Editing an antibody against glyoxalase I

The target is glyoxalase I from Gammaproteobacteria: MKTSDPQENAVKKLLSELEVELRRQNLWESAPPSSHQLSSTEPFCVDTLSLPQWLQWIFIPRIKAIMDGGGVLPSNCEIAPYAEQVLPEVPEYTDRVQNLIEKIDTKLS

The starting antibody Fv, numbered sequentially along each chain: VH: QVQLQQSGSELVRPGASVKLSCKASGYGFTFQTLHWVKQRPGQGLEWIGTIGPLFGEVYYDEKFKNKATLTVDTSSSTAFMQLSSLTSEDSAVYFCTRRVLPPRKRKTYFYWGQGTLVTVSA VL: QAVVTQESALTTSPGETVTLTCRSSTGVVGLRKRVNWVQEKPDHFFTGLIGDAINRFPGVPARFSGSLIGHKAALTITGAQTEDESVYFCALIIPGQLVFGGGTKLTVL

Folding the sequences together gives this model.
Amino acid sequence: MKTSDPQENAVKKLLSELEVELRRQNLWESAPPSSHQLSSTEPFCVDTLSLPQWLQWIFIPRIKAIMDGGGVLPSNCEIAPYAEQVLPEVPEYTDRVQNLIEKIDTKLS
Amino acid sequence: QVQLQQSGSELVRPGASVKLSCKASGYGFTFQTLHWVKQRPGQGLEWIGTIGPLFGEVYYDEKFKNKATLTVDTSSSTAFMQLSSLTSEDSAVYFCTRRVLPPRKRKTYFYWGQGTLVTVSA
Amino acid sequence: QAVVTQESALTTSPGETVTLTCRSSTGVVGLRKRVNWVQEKPDHFFTGLIGDAINRFPGVPARFSGSLIGHKAALTITGAQTEDESVYFCALIIPGQLVFGGGTKLTVL
Repeated sequence: MKTSDPQENAVKKLLSELEVELRRQNLWESAPPSSHQLSSTEPFCVDTLSLPQWLQWIFIPRIKAIMDGGGVLPSNCEIAPYAEQVLPEVPEYTDRVQNLIEKIDTKLS
Repeated sequence: QVQLQQSGSELVRPGASVKLSCKASGYGFTFQTLHWVKQRPGQGLEWIGTIGPLFGEVYYDEKFKNKATLTVDTSSSTAFMQLSSLTSEDSAVYFCTRRVLPPRKRKTYFYWGQGTLVTVSA
Repeated sequence: QAVVTQESALTTSPGETVTLTCRSSTGVVGLRKRVNWVQEKPDHFFTGLIGDAINRFPGVPARFSGSLIGHKAALTITGAQTEDESVYFCALIIPGQLVFGGGTKLTVL
């Protein structure tokens, strides 16, 4: 019998809201980056991916996989400081994505 | 200020194992990438392996995959490298290095620890 | 497996301009985001100089500059100083690995 984790339930909701907002802003891609790009070990894959791509193709699926596998969620997330620097350059940017990232950082603190 | 503090020198016998540590300070360890690097006297730098940020992926150079074991304890912001079956060829200075994306920056910086001397002596 | 090649040694004089080069057997050097320059000072003191082939790290003197020239990366020291006598490594950040050149010993006479 599976028990609900309030932190995991909050994170699941925030990731769903983030996906919705990335789609609304035309930042959600239909085709994945190359396997070479996805294999970057740099923070945020900063050498091969944009932040929206890193969220869609790395962060969201891996956080979901951790929760589905009963693993320990990462702590001390600090996506928001990086997002503040790069999201304003995105043509469709609004504060909604930044606000969701800040909430995610709080839940994974 | 980001700092990397490595564990102290080791004097060990052939056949033993040693576990080296590298503690990172500053901001969140899980969004930083650590590499381990070997330097023997009078020689260049050899990459040993990488432990990735957040999710802990490990990559080894082929030469070291049966020599080194990389781990991380994210709660203490400390990375570890265990070297096994030590021989005189393992006598070297071992560096932890870190690729860091500082807050409010867009580019990764390359920080180096002070190195740990390992001496394997019969 | 990628091999990174650098000059083994170069000699210059104070005030002169000197250029160190870095090339990869696989041609990966042409991808700017993979190239870093690192300086080794006496007593195994390593410091990063240049990232993304051209971006000087904070605190690095302005006399150091990086560039891409054809299939090579270059580190130029404009107005070399005696304290620049060091070993300089080219490092390529490749997904899943880190590749160093053999290092260039710079002598300033």

Every structure and binding effect described here is predicted by computation, and none is measured in a laboratory.

1. What does light-chain p.Ile93Trp do? In the starting design, our first template, this CDR-L3 isoleucine rests against target Glu42. Result: a large predicted loss. The model finds no reliable way to seat the mutant on the target, perhaps because the indole ring needs more room than this spot offers. The template keeps Ile93.

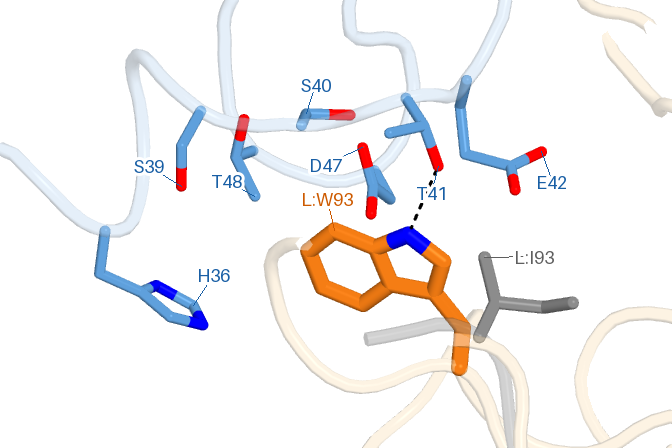
Light-chain p.Ile93Trp near target Ser40, Thr41 and Glu42, with the old side chain gray, the new one orange and target residues blue. Only one of the repeated predictions is pictured each time, with dashes for its possible hydrogen bonds; the description keeps to bonds found in a majority of the models.

2. How does heavy-chain p.Lys107Val fare? This CDR-H3 lysine has no lasting contact with the target. Result: a predicted gain, and the mutant becomes the template. Valine makes no lasting contact either, but neighboring Arg106 now lies against target Val86. The benefit is probably indirect, with the branched side chain perhaps steadying the loop.

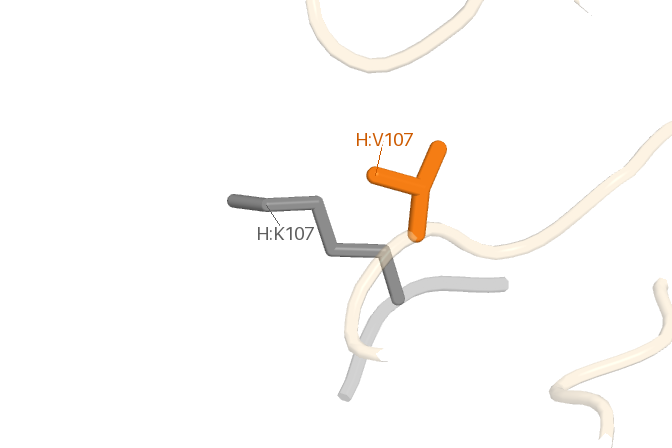
Heavy-chain p.Lys107Val, with no target residue near enough to draw.

3. What happens with light-chain p.Pro95Leu? The CDR-L3 proline nestles against target His36, Ser39 and Ser40. Result: the mutant comes out behind in the prediction and is set aside. Leucine reaches only His36. Light-chain Gly96 loses its backbone hydrogen bond with target Ser39, and heavy-chain Arg106 leaves target Val86. Leucine likely fits this polar patch less neatly than the compact ring does.

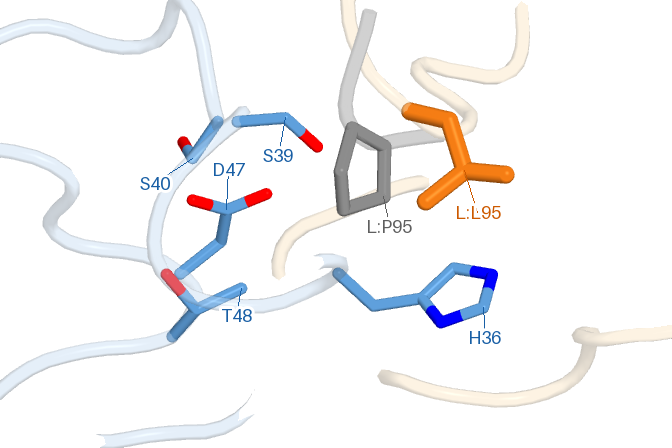
Light-chain p.Pro95Leu beside target His36, Ser39 and Ser40.

4. What is the effect of heavy-chain p.Thr33Leu? This CDR-H1 threonine touches target Thr41 and hydrogen-bonds to its backbone. Result: the edit is predicted to be severely damaging, so Thr33 stays. No trustworthy binding arrangement emerges. Leucine has no hydroxyl and takes up more space, so it probably both removes the hydrogen bond and crowds Thr41.

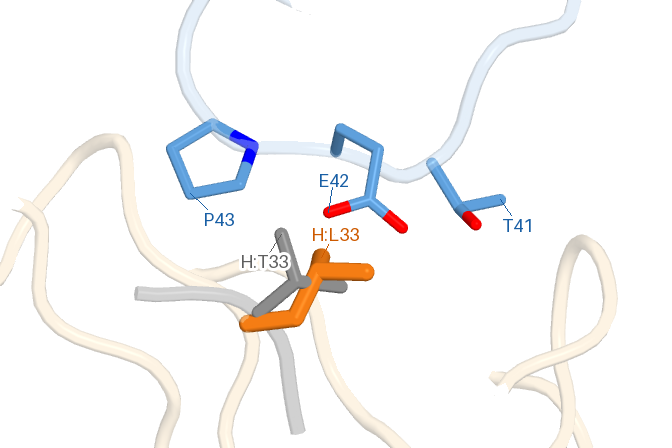
Heavy-chain p.Thr33Leu with target Thr41, Glu42 and Pro43.

5. How does the model judge heavy-chain p.Arg99Lys? The CDR-H3 arginine forms a salt bridge with target Glu42. Result: the predicted effect is negative, and the template is unchanged. Lysine still makes the salt bridge, so the contacts alone do not explain the drop. Arginine's longer reach and flat guanidinium group may hold the carboxylate in a better geometry.

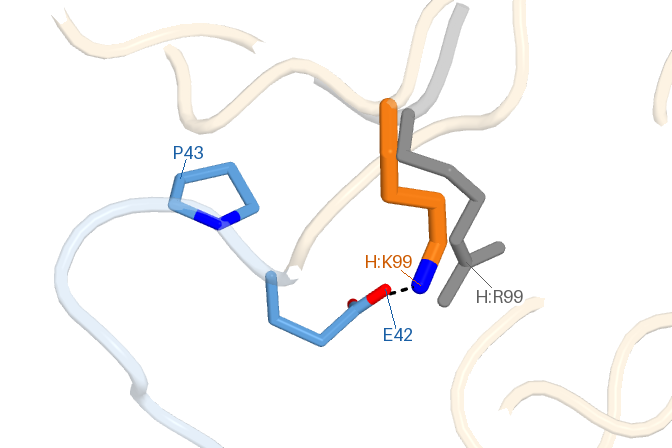
Heavy-chain p.Arg99Lys next to target Glu42 and Pro43.

6. What comes of heavy-chain p.Phe55Arg? This CDR-H2 ring lies against target Arg62 and Ile66. Result: the mutant is far less likely to bind, by the model, and is dropped. It cannot be placed on the target with any certainty. The edit removes an aromatic ring from a largely nonpolar surface and brings a positive charge close to Arg62, and either could be responsible.

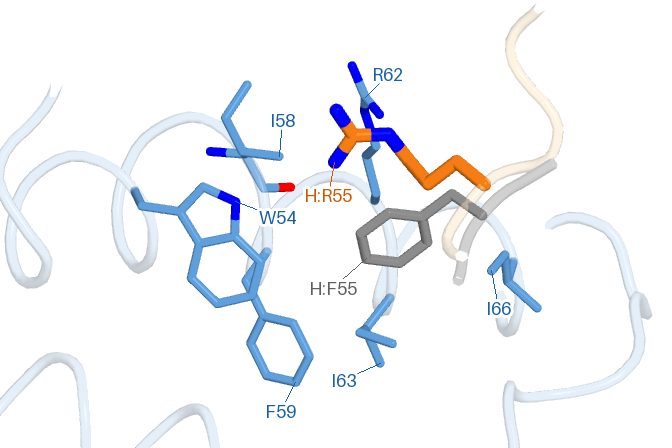
Heavy-chain p.Phe55Arg, overlaid on the template's pose, among target Trp54, Phe59, Arg62, Ile63 and Ile66.

7. What do heavy-chain p.Glu57Asp and light-chain p.Arg34Ser do together? Glu57, in CDR-H2, forms a salt bridge with target Arg62, and Arg34, in CDR-L1, forms one with target Asp47. Result: the pair is predicted to be advantageous, and both edits enter the template. Asp57 keeps the bridge to Arg62 with a shorter side chain, while Ser34 has no consistent partner on the target. The Asp47 bridge therefore looks dispensable, though neither edit can be credited on its own.

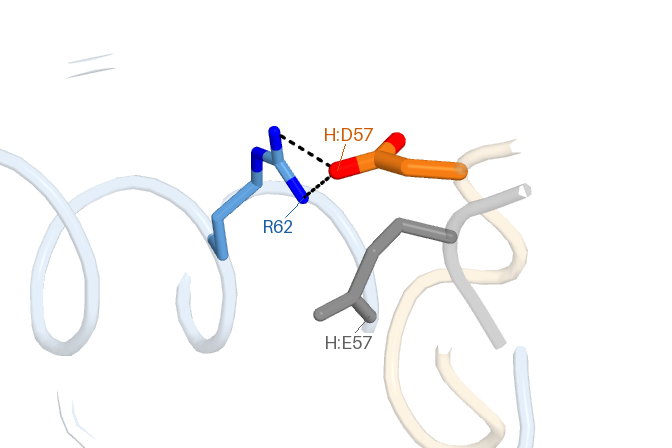
Heavy-chain p.Glu57Asp with target Arg62.

8. How do heavy-chain p.Thr50Ala and light-chain p.Gly96Phe fare as a pair? Thr50, in CDR-H2, touches target Thr41, and Gly96, in CDR-L3, shares a backbone hydrogen bond with target Ser39. Result: the mutant comes out far behind in the prediction, and neither edit is kept. The antibody settles in a different position. Ala50 loses touch with the target, Phe96 leans on Ser39 without the hydrogen bond, and light-chain Pro95 leaves target Ser40. Lost packing at position 50, added bulk at 96, or both could be the cause.

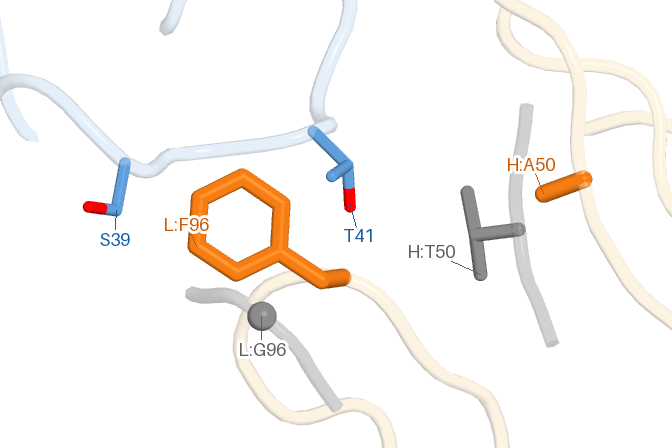
Light-chain p.Gly96Phe and heavy-chain p.Thr50Ala with target Ser39 and Thr41.

9. What happens with heavy-chain p.Leu101Gln? This CDR-H3 leucine sits among target Pro43, Phe44 and Tyr82. Result: the predicted effect is strongly negative, so Leu101 remains. Glutamine touches the same residues, which suggests that the problem is chemical. Its polar amide is probably costly to bury among rings that suit a hydrocarbon side chain.

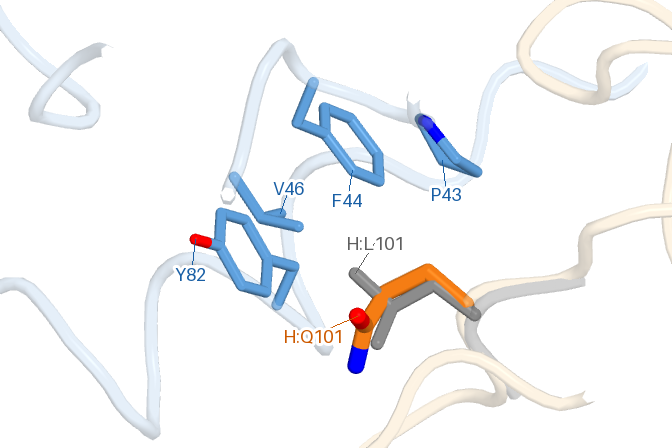
Heavy-chain p.Leu101Gln amid target Pro43, Phe44, Val46 and Tyr82.

10. What does heavy-chain p.Arg99Leu do? The template's arginine is still paired with target Glu42 in a salt bridge. Result: a large predicted loss, and the template stands. Leucine rests against target Glu42 and Pro43 but offers no charge. Since lysine cost less in the prediction, Glu42 appears to need a positive partner, preferably arginine.

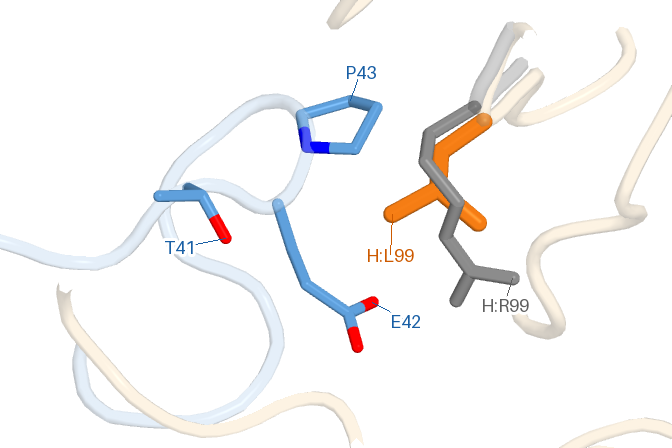
Heavy-chain p.Arg99Leu near target Thr41, Glu42 and Pro43.

11. How does light-chain p.Pro95Asn fare? The proline lies along target His36, Ser39 and Ser40. Result: by the model, this mutant is much less likely to bind, and it is discarded. Asparagine finds no stable hold on the target. The hydrogen bond from light-chain Gly96 to target Ser39 disappears, as does the contact of heavy-chain Thr50 with target Thr41. Giving up the ring's packing with nothing in its place probably loosens this edge of the interface.

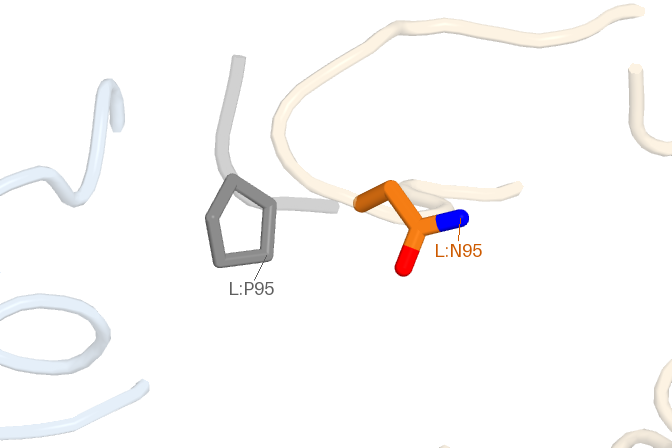
Light-chain p.Pro95Asn, with the template overlaid on the mutant's pose and no target residue close enough to show.

12. What is the effect of heavy-chain p.Phe31Asn? This CDR-H1 ring contacts target Phe44, Trp54, Phe59, Cys77 and Ile79. Result: the mutant comes out ahead in the prediction and becomes the template. Asn31 keeps the contact with Phe44 and hydrogen-bonds to the backbone of target Glu78. Heavy-chain Thr30 also reaches Phe44, and trades its hydrogen bond to the backbone of target Ser75 for one to that of Glu78. The smaller residue may let the loop settle where it can pair with exposed backbone, outweighing the ring's lost packing.

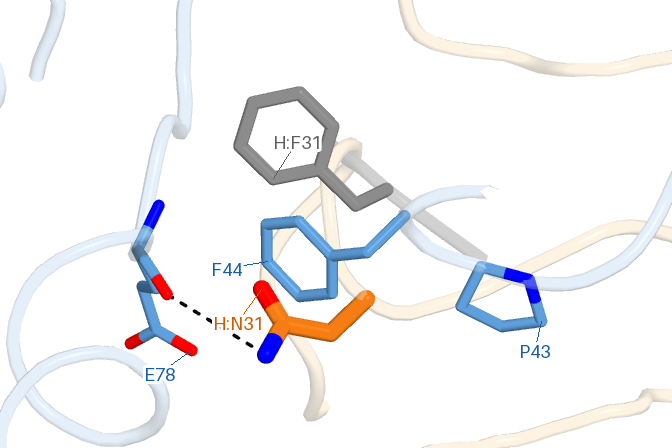
Heavy-chain p.Phe31Asn with target Pro43, Phe44 and Glu78, the previous template overlaid on the mutant's pose.

13. What comes of heavy-chain p.Gly28Phe? The backbone of this CDR-H1 glycine hydrogen-bonds to target Glu78. Result: the edit is predicted to be tolerated, with no clear change, so the template keeps Gly28. Phe28 does not engage the target, and heavy-chain Thr30 lets go of target Phe44 and Glu78, returning to the Ser75 backbone. Meanwhile, heavy-chain Asn31 hydrogen-bonds to the backbone of target Cys77, which heavy-chain Leu54 also touches. These exchanges seem to cancel out.

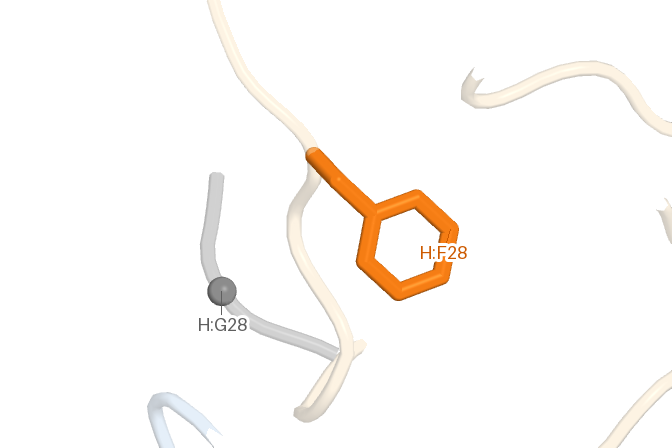
Heavy-chain p.Gly28Phe, with the template overlaid on the mutant's pose and no target residue within drawing range.

14. How does the model judge heavy-chain p.Asp57Leu? The aspartate holds the salt bridge with target Arg62. Result: the edit is predicted to be damaging and is not carried forward. Leucine makes no persistent contact, and heavy-chain Phe55 slips off target Phe59 and Ile63, although heavy-chain Tyr59 picks up target Ser39. An acid here, whether glutamate or aspartate, pairs with Arg62 and may also help keep Phe55 seated.

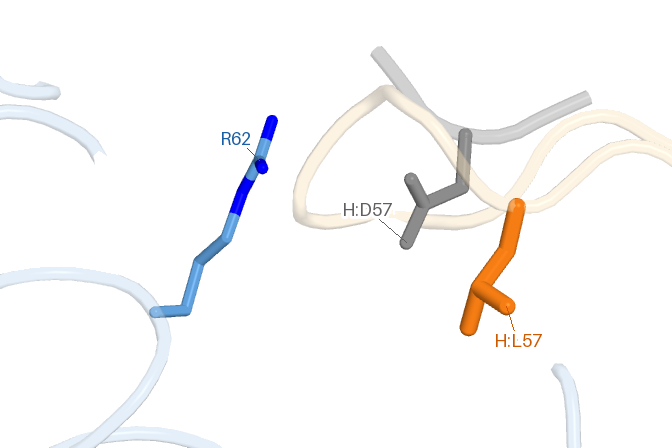
Heavy-chain p.Asp57Leu beside target Arg62.

15. What do heavy-chain p.Arg99Pro and light-chain p.Pro95Leu do in combination? Arg99 bridges to target Glu42, while Pro95 meets target His36, Ser39 and Ser40. Result: a large predicted loss, leaving the template as it is. Pro99 touches target Pro43 and has no salt bridge, and Leu95 only grazes His36. Heavy-chain Leu101 loses Pro43 and Thr30 loses target Phe44 and Glu78, while Leu54 gains target Cys77. Both edits probably contribute, given the earlier predictions for Leu95 and for an uncharged residue at 99.

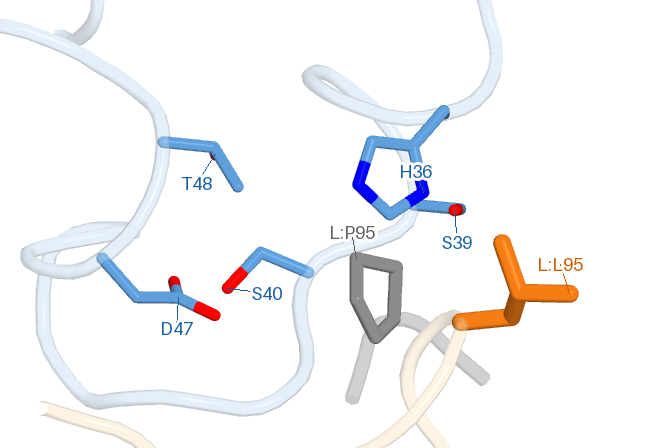
Light-chain p.Pro95Leu near target His36, Ser39 and Ser40.

16. What happens with light-chain p.Pro95Asp? Again, the edit replaces the ring that rests on target His36, Ser39 and Ser40. Result: the predicted effect is about neutral, and Pro95 is retained. Aspartate hydrogen-bonds to His36, though light-chain Gly96 loses its bond with Ser39. In the heavy chain, Thr30 leaves target Phe44 and Glu78, Asn31 and Leu54 engage target Cys77, and Pro53 meets target Thr41. The His36 bond, which neither leucine nor asparagine makes, may offset the missing ring.

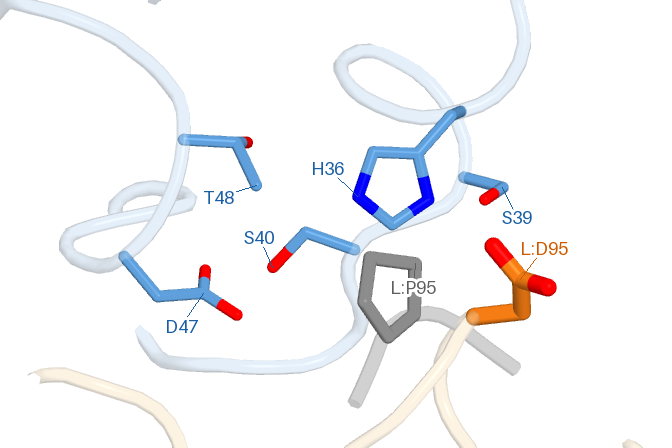
Light-chain p.Pro95Asp with target His36, Ser39 and Ser40.

17. How does heavy-chain p.Phe55Met fare? In the current template, the ring lies against target Phe59, Arg62, Ile63 and Ile66. Result: the mutant is less likely to bind, by the model, and is not adopted. Methionine leaves that patch for target Thr41. Heavy-chain Asp57 loses its bridge to Arg62, and light-chain Lys33 its hydrogen bond to the target Val46 backbone. Heavy-chain Phe29 gains target Pro74, and Thr30 trades target Glu78 for Trp54 and the Cys77 backbone. Since arginine also gives a predicted loss here, the patch seems to prefer a flat aromatic ring to a flexible chain.

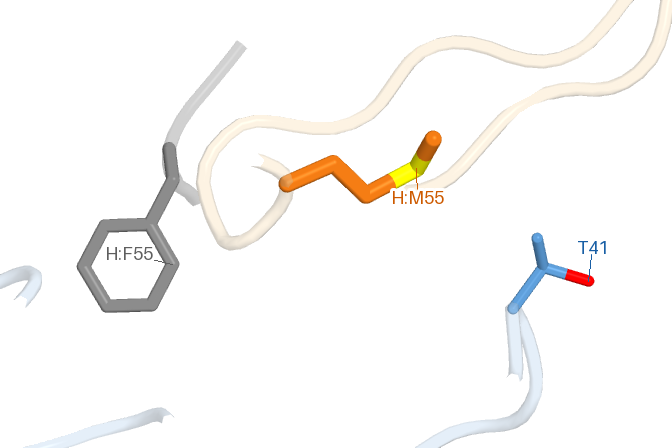
Heavy-chain p.Phe55Met with target Thr41, the template overlaid on the mutant's pose.

The best design overall is mutant 12, which carries heavy-chain p.Phe31Asn, p.Glu57Asp and p.Lys107Val, plus light-chain p.Arg34Ser. It comes out far ahead of the start in the prediction, and its interface is modelled with confidence.

Its sequence is: VH: QVQLQQSGSELVRPGASVKLSCKASGYGFTNQTLHWVKQRPGQGLEWIGTIGPLFGDVYYDEKFKNKATLTVDTSSSTAFMQLSSLTSEDSAVYFCTRRVLPPRKRVTYFYWGQGTLVTVSA VL: QAVVTQESALTTSPGETVTLTCRSSTGVVGLRKSVNWVQEKPDHFFTGLIGDAINRFPGVPARFSGSLIGHKAALTITGAQTEDESVYFCALIIPGQLVFGGGTKLTVL

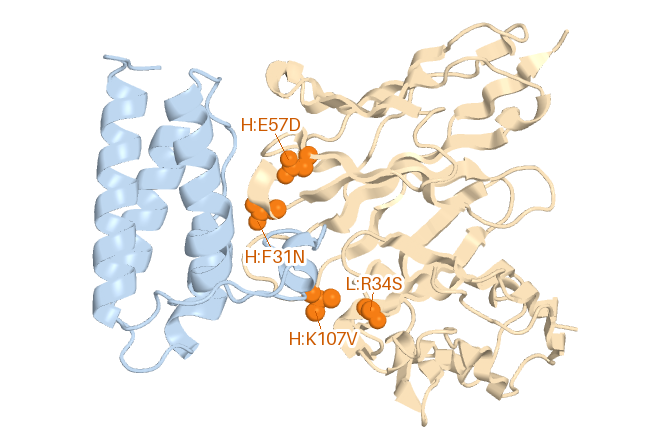
The whole final complex, with the target pale blue, the antibody pale orange and side chains that differ from the start shown as orange spheres.

What does this target want from a binder? The predictions favor a close fit around the target loop from Ser40 to Phe44. In the heavy chain, that means a small hydroxyl-bearing residue at 33 for target Thr41, arginine at 99 for Glu42, and nonpolar leucine at 101 for Pro43, Phe44 and Tyr82. In the light chain, they favor isoleucine over tryptophan at 93, and proline at 95, where an aspartate bonded to target His36 does about as well. Heavy-chain Thr50 and light-chain Gly96 are best kept, though they were only changed together.

On the target helix bearing Phe59, Arg62, Ile63 and Ile66, the model prefers phenylalanine at heavy-chain 55 with an acid at 57. Near target Glu78, it favors small, polar asparagine over phenylalanine at heavy-chain 31, and away from direct contact, valine over lysine at heavy-chain 107. Heavy-chain Arg104 and Arg106 pair with target Glu84 and Glu89 but were never edited, while the bridge to target Asp47 appears optional.

The predictions argue against extra bulk at heavy-chain 33 or light-chain 93, a polar amide at heavy-chain 101, leucine or asparagine at light-chain 95, arginine or methionine at heavy-chain 55, and uncharged partners for target Glu42 or Arg62.